Target, a response regulator transcription factor from Paraburkholderia (possibly a single domain of it): MNARFISIVDDDEAVRLAIDTLVRSFGKETLLFASAEEFLVSGLIAETACVLSDIMMDGMSGITMHEKIRELGYTTPMLFLTSFPTRDLTARAMTNGALAVLSKPVDPDMISHWLGIVLDSPR

Starting binder, a nanobody: QVQLQESGGGLVQAGGSLRLSCAASGNISRFYAMGWYRQAPGKERELVASIARNGLTLYADSVKGRFTISRDNAKNTVYLQMNSLKPEDTAVYYCAASEIRPVGDDGRYEFVFRYWGQGTQVTVSS

Predicted complex (target, then binder):
Amino acid sequence: MNARFISIVDDDEAVRLAIDTLVRSFGKETLLFASAEEFLVSGLIAETACVLSDIMMDGMSGITMHEKIRELGYTTPMLFLTSFPTRDLTARAMTNGALAVLSKPVDPDMISHWLGIVLDSPR
Amino acid sequence: QVQLQESGGGLVQAGGSLRLSCAASGNISRFYAMGWYRQAPGKERELVASIARNGLTLYADSVKGRFTISRDNAKNTVYLQMNSLKPEDTAVYYCAASEIRPVGDDGRYEFVFRYWGQGTQVTVSS
């Protein structure tokens, strides 16, 4: 599978663009989504190497989106970004198999670390 | 300049069925996704069903098992078969189609539902 994109899902445009700028500085192609629903309906899950997603969004949450991705049969890596990382939300995300839950504003070194692991892995 | 035209709405008794159609003025196989949204009075527009280019479908939980989305590329038309209708399904139903478009001039791209029909009214009486 030649997954191409880092897909960025966040309903806050300013945050979405800031994350995009950072990810592009690592030389990766990105695609932006303003909602979980848009990502799921896009038909681009198989083309996505990793999802960087907010948890708390209008409409479908990032956690629910992750569950639906798995129901559809995809193992796409998930990295969550949130302004309010509670123990309960973090535990739910990690139990579902997320790579990590990171606080906003995001530490560039943490993003670089996780993307390096995902994109350099043969899997 | 894509135009979308909904048809098939109307008044139906609870438990009944309707089939909505969305005819596009161009080749629908070029869209990443097409779908149906609905808006009841005083409520926000919500996704009802979508179908991606690769055939993947998504349904709102409130309609799952009752509604079926399909597409006919030869007719450039997307359908929503609505069975077991309930009064709470009463709304204006909108067809929508997606594109990937640039954001600004620095090589960023976003997925968006850009094209929308005018809507067709569905009313379900008890």

The site on the target combines a strand (T30 to F33, with E29 just before it), a charged helix face (R16, D20, R24) and a patch around E38, L40, V41 and L44. The nanobody's CDR3 pairs backbone to backbone with target L32 and reaches the charged helix, while residues from all three CDRs rest on the patch. Numbering runs sequentially along each chain and follows no antibody scheme.

All structures and binding changes here are the predictions of a computational model, not experimental observations. Every substitution is in the binder, and each variant is compared with the baseline, the best design up to that point.

Binder Y109, in CDR3, pairs its backbone with that of target L32. Does Y109R leave the predicted affinity intact?

Prediction: Affinity actually increases, and Y109R enters the baseline. R109 keeps the pairing and adds a hydrogen bond to the backbone of target T30. A long, flexible hydrogen-bond donor probably suits this strand edge, which also has the acidic target E29 nearby.

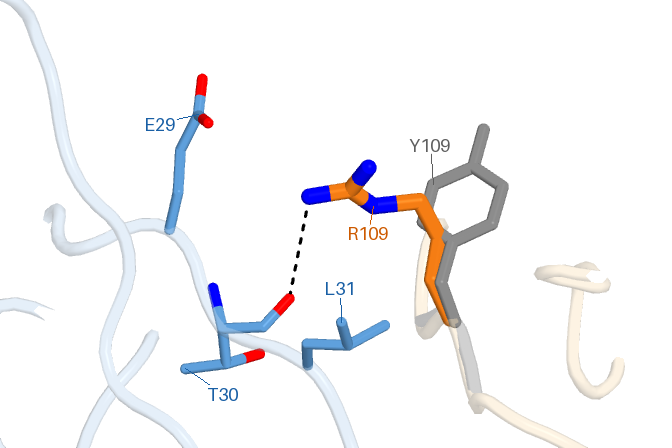
Y109R beside target E29, T30 and L31, with the old side chain in gray, the new one in orange and target residues in blue. Only one of the repeated predictions is pictured each time, with dashes for its possible hydrogen bonds; the text follows the consensus of the predictions, so the two can differ.

In CDR3, the backbone of D106 hydrogen-bonds to target R24, which binder G107 only grazes. Is modelled binding worse or better with D106P + G107E?

Prediction: Better, and both substitutions are kept. P106 has no lasting target contact, but E107 forms a salt bridge with R24. Binder R108 gives up a hydrogen bond to the backbone of target L17 and settles against target D20 and L32, while binder E110 gains a salt bridge with target R16. The new charge pairs may help, as may a loop stiffened by proline, but neither substitution can be credited alone.

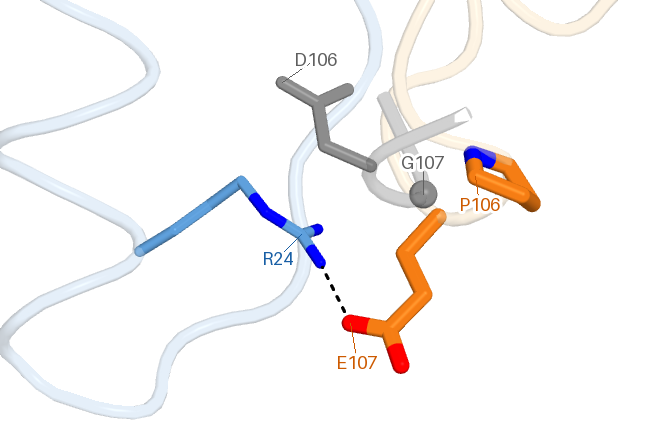
D106P + G107E near target R24.

Binder R101, in CDR3, makes no steady contact with the target. Statement: R101E would impair predicted recognition. True?

Prediction: True, recognition would be severely impaired, so R101 stays. E101 makes no steady contact either, and the contacts do not explain the loss. Reversing the charge might disturb the loop's shape or its electrostatic match with the target.

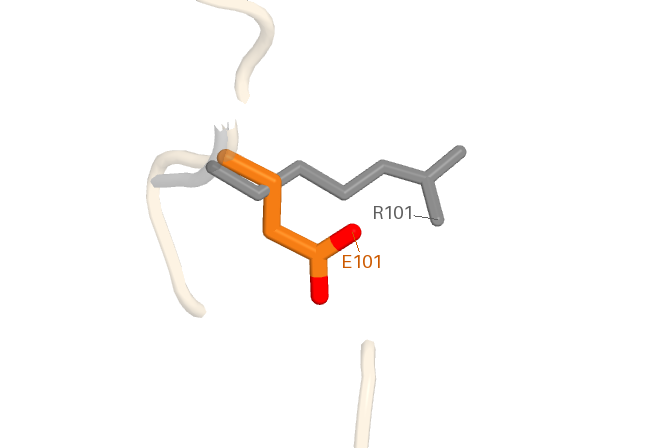
R101E, with no target residue close enough to be drawn.

Binder L56, in CDR2, lightly brushes target L40, G43 and L72. Does L56I preserve the computed affinity?

Prediction: No, affinity drops, and leucine is retained. I56 only skims target Y74, and a salt bridge appearing between binder R109 and target E29 does not rescue the variant. Isoleucine branches closer to the backbone and may fit this edge less well, though such faint contacts are thin evidence.

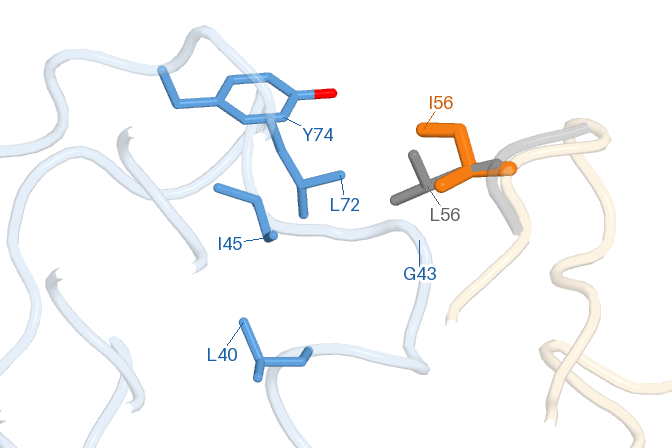
L56I with target L40, G43, I45, L72 and Y74.

Binder L58, also in CDR2, lies against target L40 and V41. Does L58V make modelled binding worse or better?

Prediction: Better, and L58V joins the baseline. V58 keeps the contact with V41 but no longer packs against L40. Losing a contact does not explain a gain, though the shorter hydrophobic side chain may let its neighbours sit more comfortably.

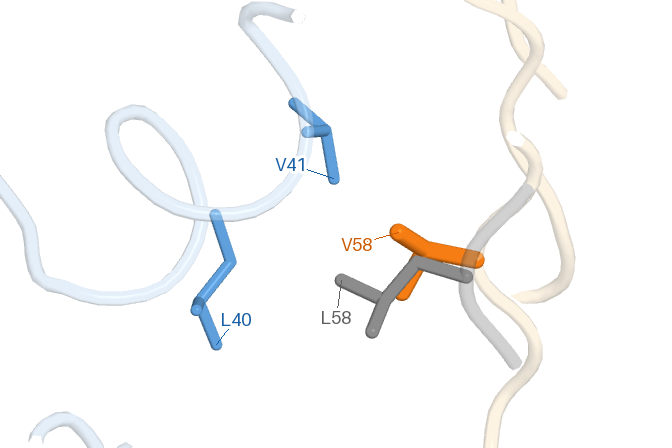
L58V next to target L40 and V41.

Binder F111, in CDR3, pairs its backbone with target L32 and sets its ring against target F33, E38 and S42. Statement: F111L would weaken predicted recognition. True?

Prediction: True, recognition would be much weaker, and the baseline stands. The model can no longer place the binder with confidence, so there are no reliable new contacts to describe. Leucine is hydrophobic too, which suggests that this spot needs the size or flat face of an aromatic ring.

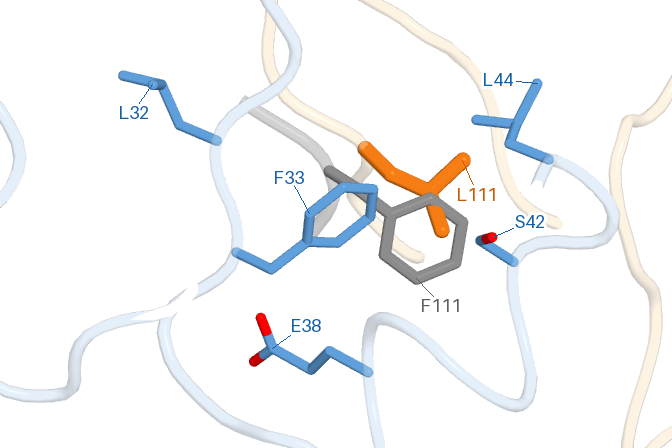
F111L among target L32, F33, E38, S42 and L44.

In the current baseline, R109 has a salt bridge with target E29 as well as its backbone pairing with target L32, and binder L56 still sits at the fringe of target L40, G43 and L72. Does predicted affinity survive L56Y + R109T?

Prediction: No, affinity drops sharply, and neither substitution is kept. The binder's position becomes uncertain. Threonine cannot replace the charge pair, and tyrosine may be too bulky at 56, but this variant cannot separate the two effects.

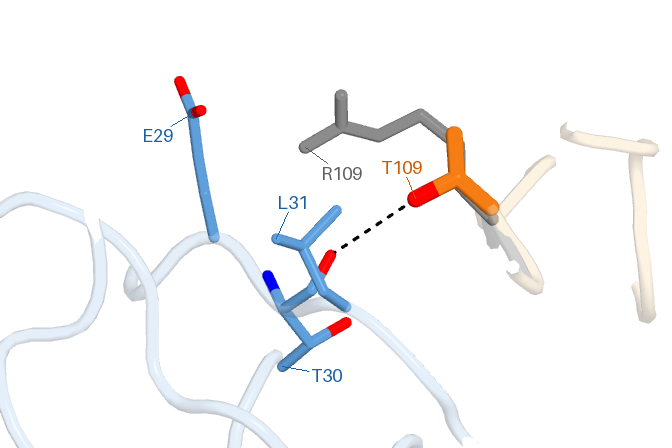
R109T, one of the paired substitutions, beside target E29, T30 and L31.

Binder E110, in CDR3, forms a salt bridge with target R16 and leans on target L32. Is computed binding worse or better with E110D?

Prediction: Far worse, so glutamate stays. No dependable binding pose emerges. Aspartate has the same charge but is one methylene shorter, so it plausibly cannot reach R16 while also covering L32.

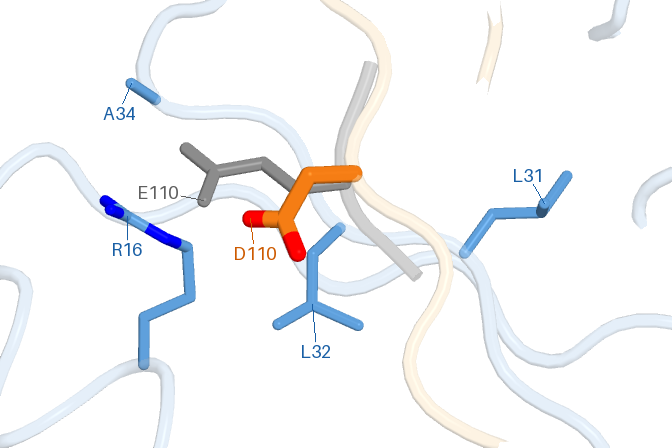
E110D with target R16, L31, L32 and A34.

The ring of binder F113, in CDR3, rests on target E38 and V41. Statement: F113G would impair modelled recognition. True?

Prediction: True, and by a wide margin, so F113 is retained. The model does not settle on an arrangement for the complex. Glycine removes the side chain that covers V41 and makes the backbone more flexible, and either effect could unseat the loop.

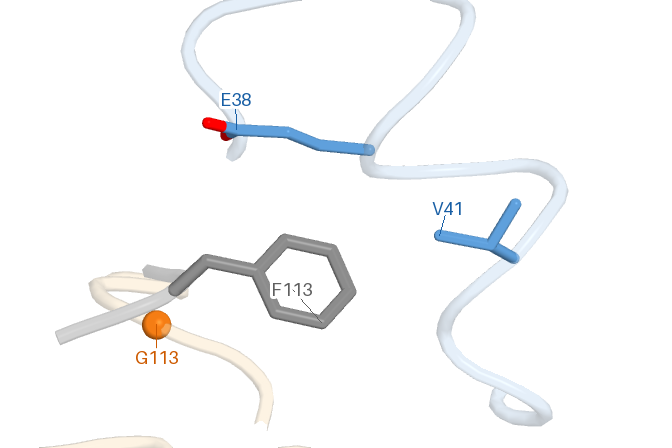
F113G opposite target E38 and V41.

Binder S50, in CDR2, sits against target V41. Does S50D leave the expected affinity intact?

Prediction: No, affinity falls steeply, and the baseline is unchanged. D50 still touches V41, and binder A52 and V58 gain contacts with target V41 and L40 respectively. However, framework L47 loses its hold on V41, and framework D61 loses its salt bridge with target K68. Burying a charge against a hydrophobic side chain is probably costly and may shift the binder.

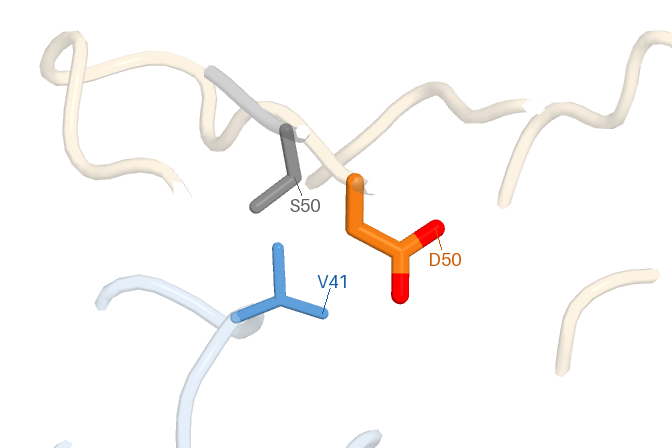
S50D beside target V41.

In CDR3, I100 packs against target L31, and F113 covers target E38 and V41. Is predicted binding worse or better with I100R + F113Y?

Prediction: Much worse, and both substitutions are discarded. The model gives no trustworthy placement of the binder. Each substitution brings a polar group to a largely hydrophobic contact, a charge beside L31 and a hydroxyl near V41, and either or both could be responsible.

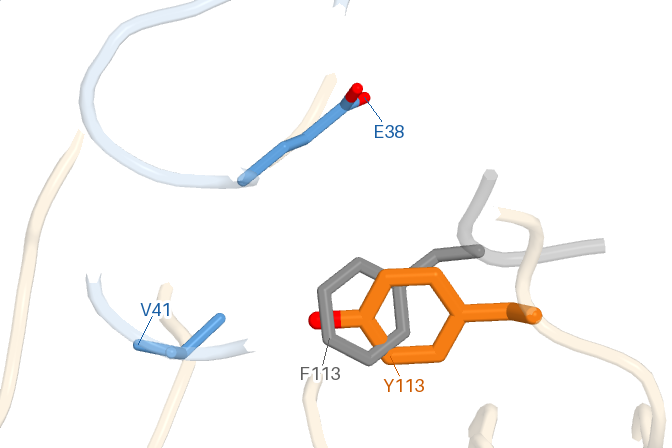
F113Y, one of the paired substitutions, with target E38 and V41.

Binder R109 links to target E29 through its side chain and to target L32 through its backbone. Statement: R109V would impair computed recognition. True?

Prediction: True, recognition would suffer greatly, so arginine remains. V109 keeps the backbone pairing with L32, but the salt bridge is gone. Valine generally suits a strand, so the loss suggests that arginine's reach and charge matter beyond the pairing itself.

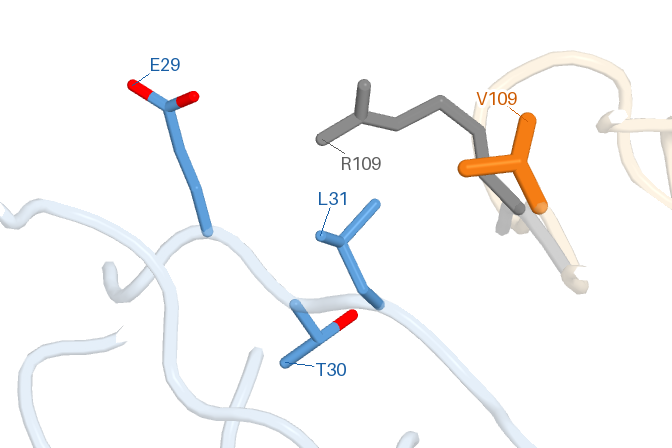
R109V beside target E29, T30 and L31.

Binder E110 engages target R16 and L32, while binder F111 pairs with L32 and presses on target F33, E38 and S42. Does modelled affinity hold up under E110Q + F111S?

Prediction: No, affinity drops heavily, and the pair is not carried forward. The binding pose is left in doubt. Glutamine keeps the length but removes the charge, and serine removes the ring. Both losses fit the earlier results at these positions, though their shares here are unknown.

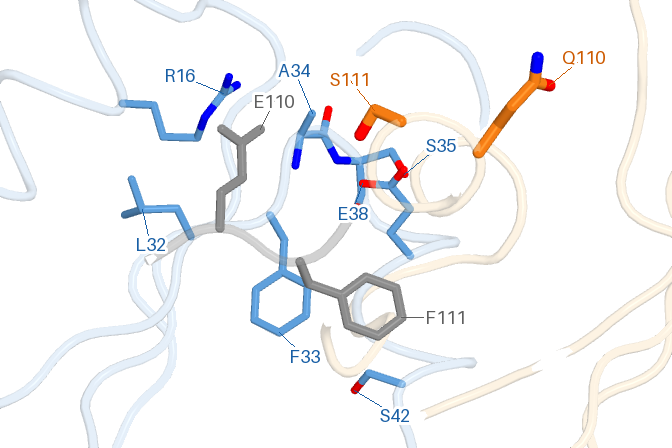
E110Q + F111S laid onto the baseline's pose, near target R16, L32, F33, E38 and S42.

Binder A52, in CDR2, makes only glancing contact with target V41, S42 and G43. Does A52Q make predicted binding worse or better?

Prediction: Worse, so alanine stays. Q52 does pack against G43, but the added contact brings no net benefit. A longer polar side chain may crowd this turn of the target or lose contact with water without finding a hydrogen-bond partner.

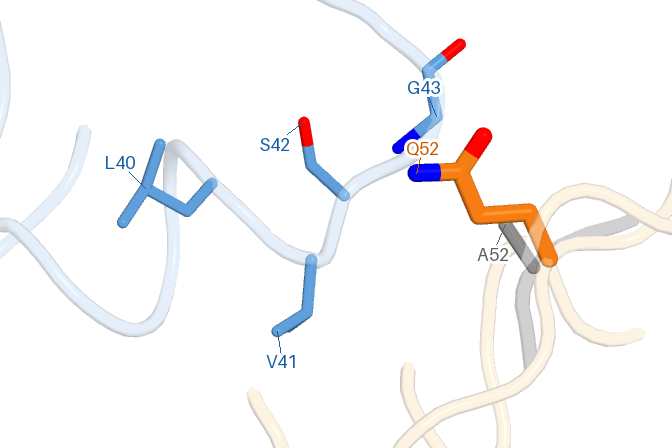
A52Q next to target L40, V41, S42 and G43.

The baseline's R109 pairs with the backbone of target L32 and forms a salt bridge with target E29. Statement: R109N would impair recognition in the model. True?

Prediction: True, recognition would be strongly impaired, and R109 is kept. The binder cannot be docked with any certainty. Asparagine can donate hydrogen bonds but is short and neutral, so, as with valine, the likely problem is lost reach and charge.

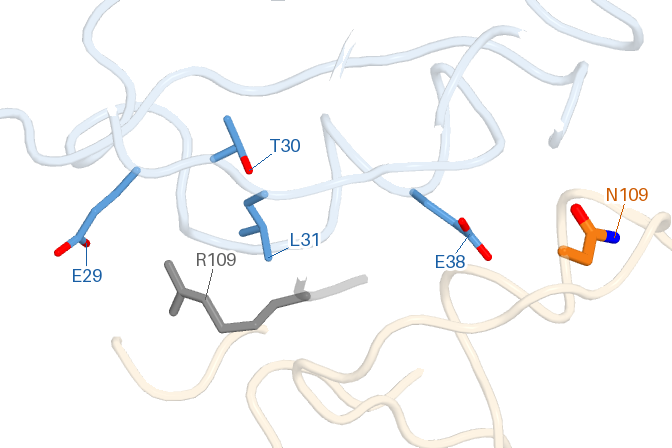
R109N laid onto the baseline's pose, with target E29, T30, L31 and E38.

The best design overall carries L58V + D106P + G107E + Y109R. It is predicted to bind far better than the starting nanobody, and its interface is modelled with confidence.

Final sequence: QVQLQESGGGLVQAGGSLRLSCAASGNISRFYAMGWYRQAPGKERELVASIARNGLTVYADSVKGRFTISRDNAKNTVYLQMNSLKPEDTAVYYCAASEIRPVGDPERREFVFRYWGQGTQVTVSS

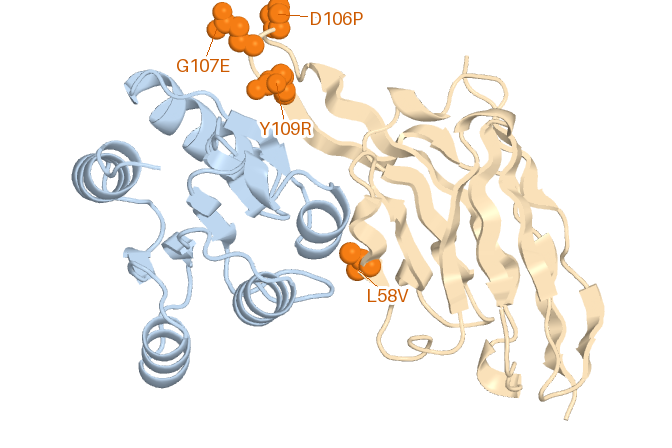
The whole final complex, with the target in pale blue, the binder in pale orange and the side chains that differ from the start as orange spheres.

The predictions favor a binder whose CDR3 pairs with the backbone of target L32 through positions 109 and 111, supported by charges that match the target's. They favor arginine at 109 for target E29 and full-length glutamate at 110 for target R16. Binder D105 and E107 pair with target R24, and binder R108 with target D20, although these three were not tested individually and E107 came with P106.

For packing, the predictions favor phenylalanine at 111 against target F33 and at 113 over target V41, with I100 retained beside target L31. Around V41, they favor compact, uncharged side chains in CDR2: serine at 50, alanine at 52 and valine at 58, with leucine at the edge at 56.

They disfavor short, neutral side chains at 109, shortening the acid at 110, removing either aromatic ring, placing an acid at 50 or lengthening 52. They also disfavor reversing the charge at 101, even though that residue has no steady contact with the target.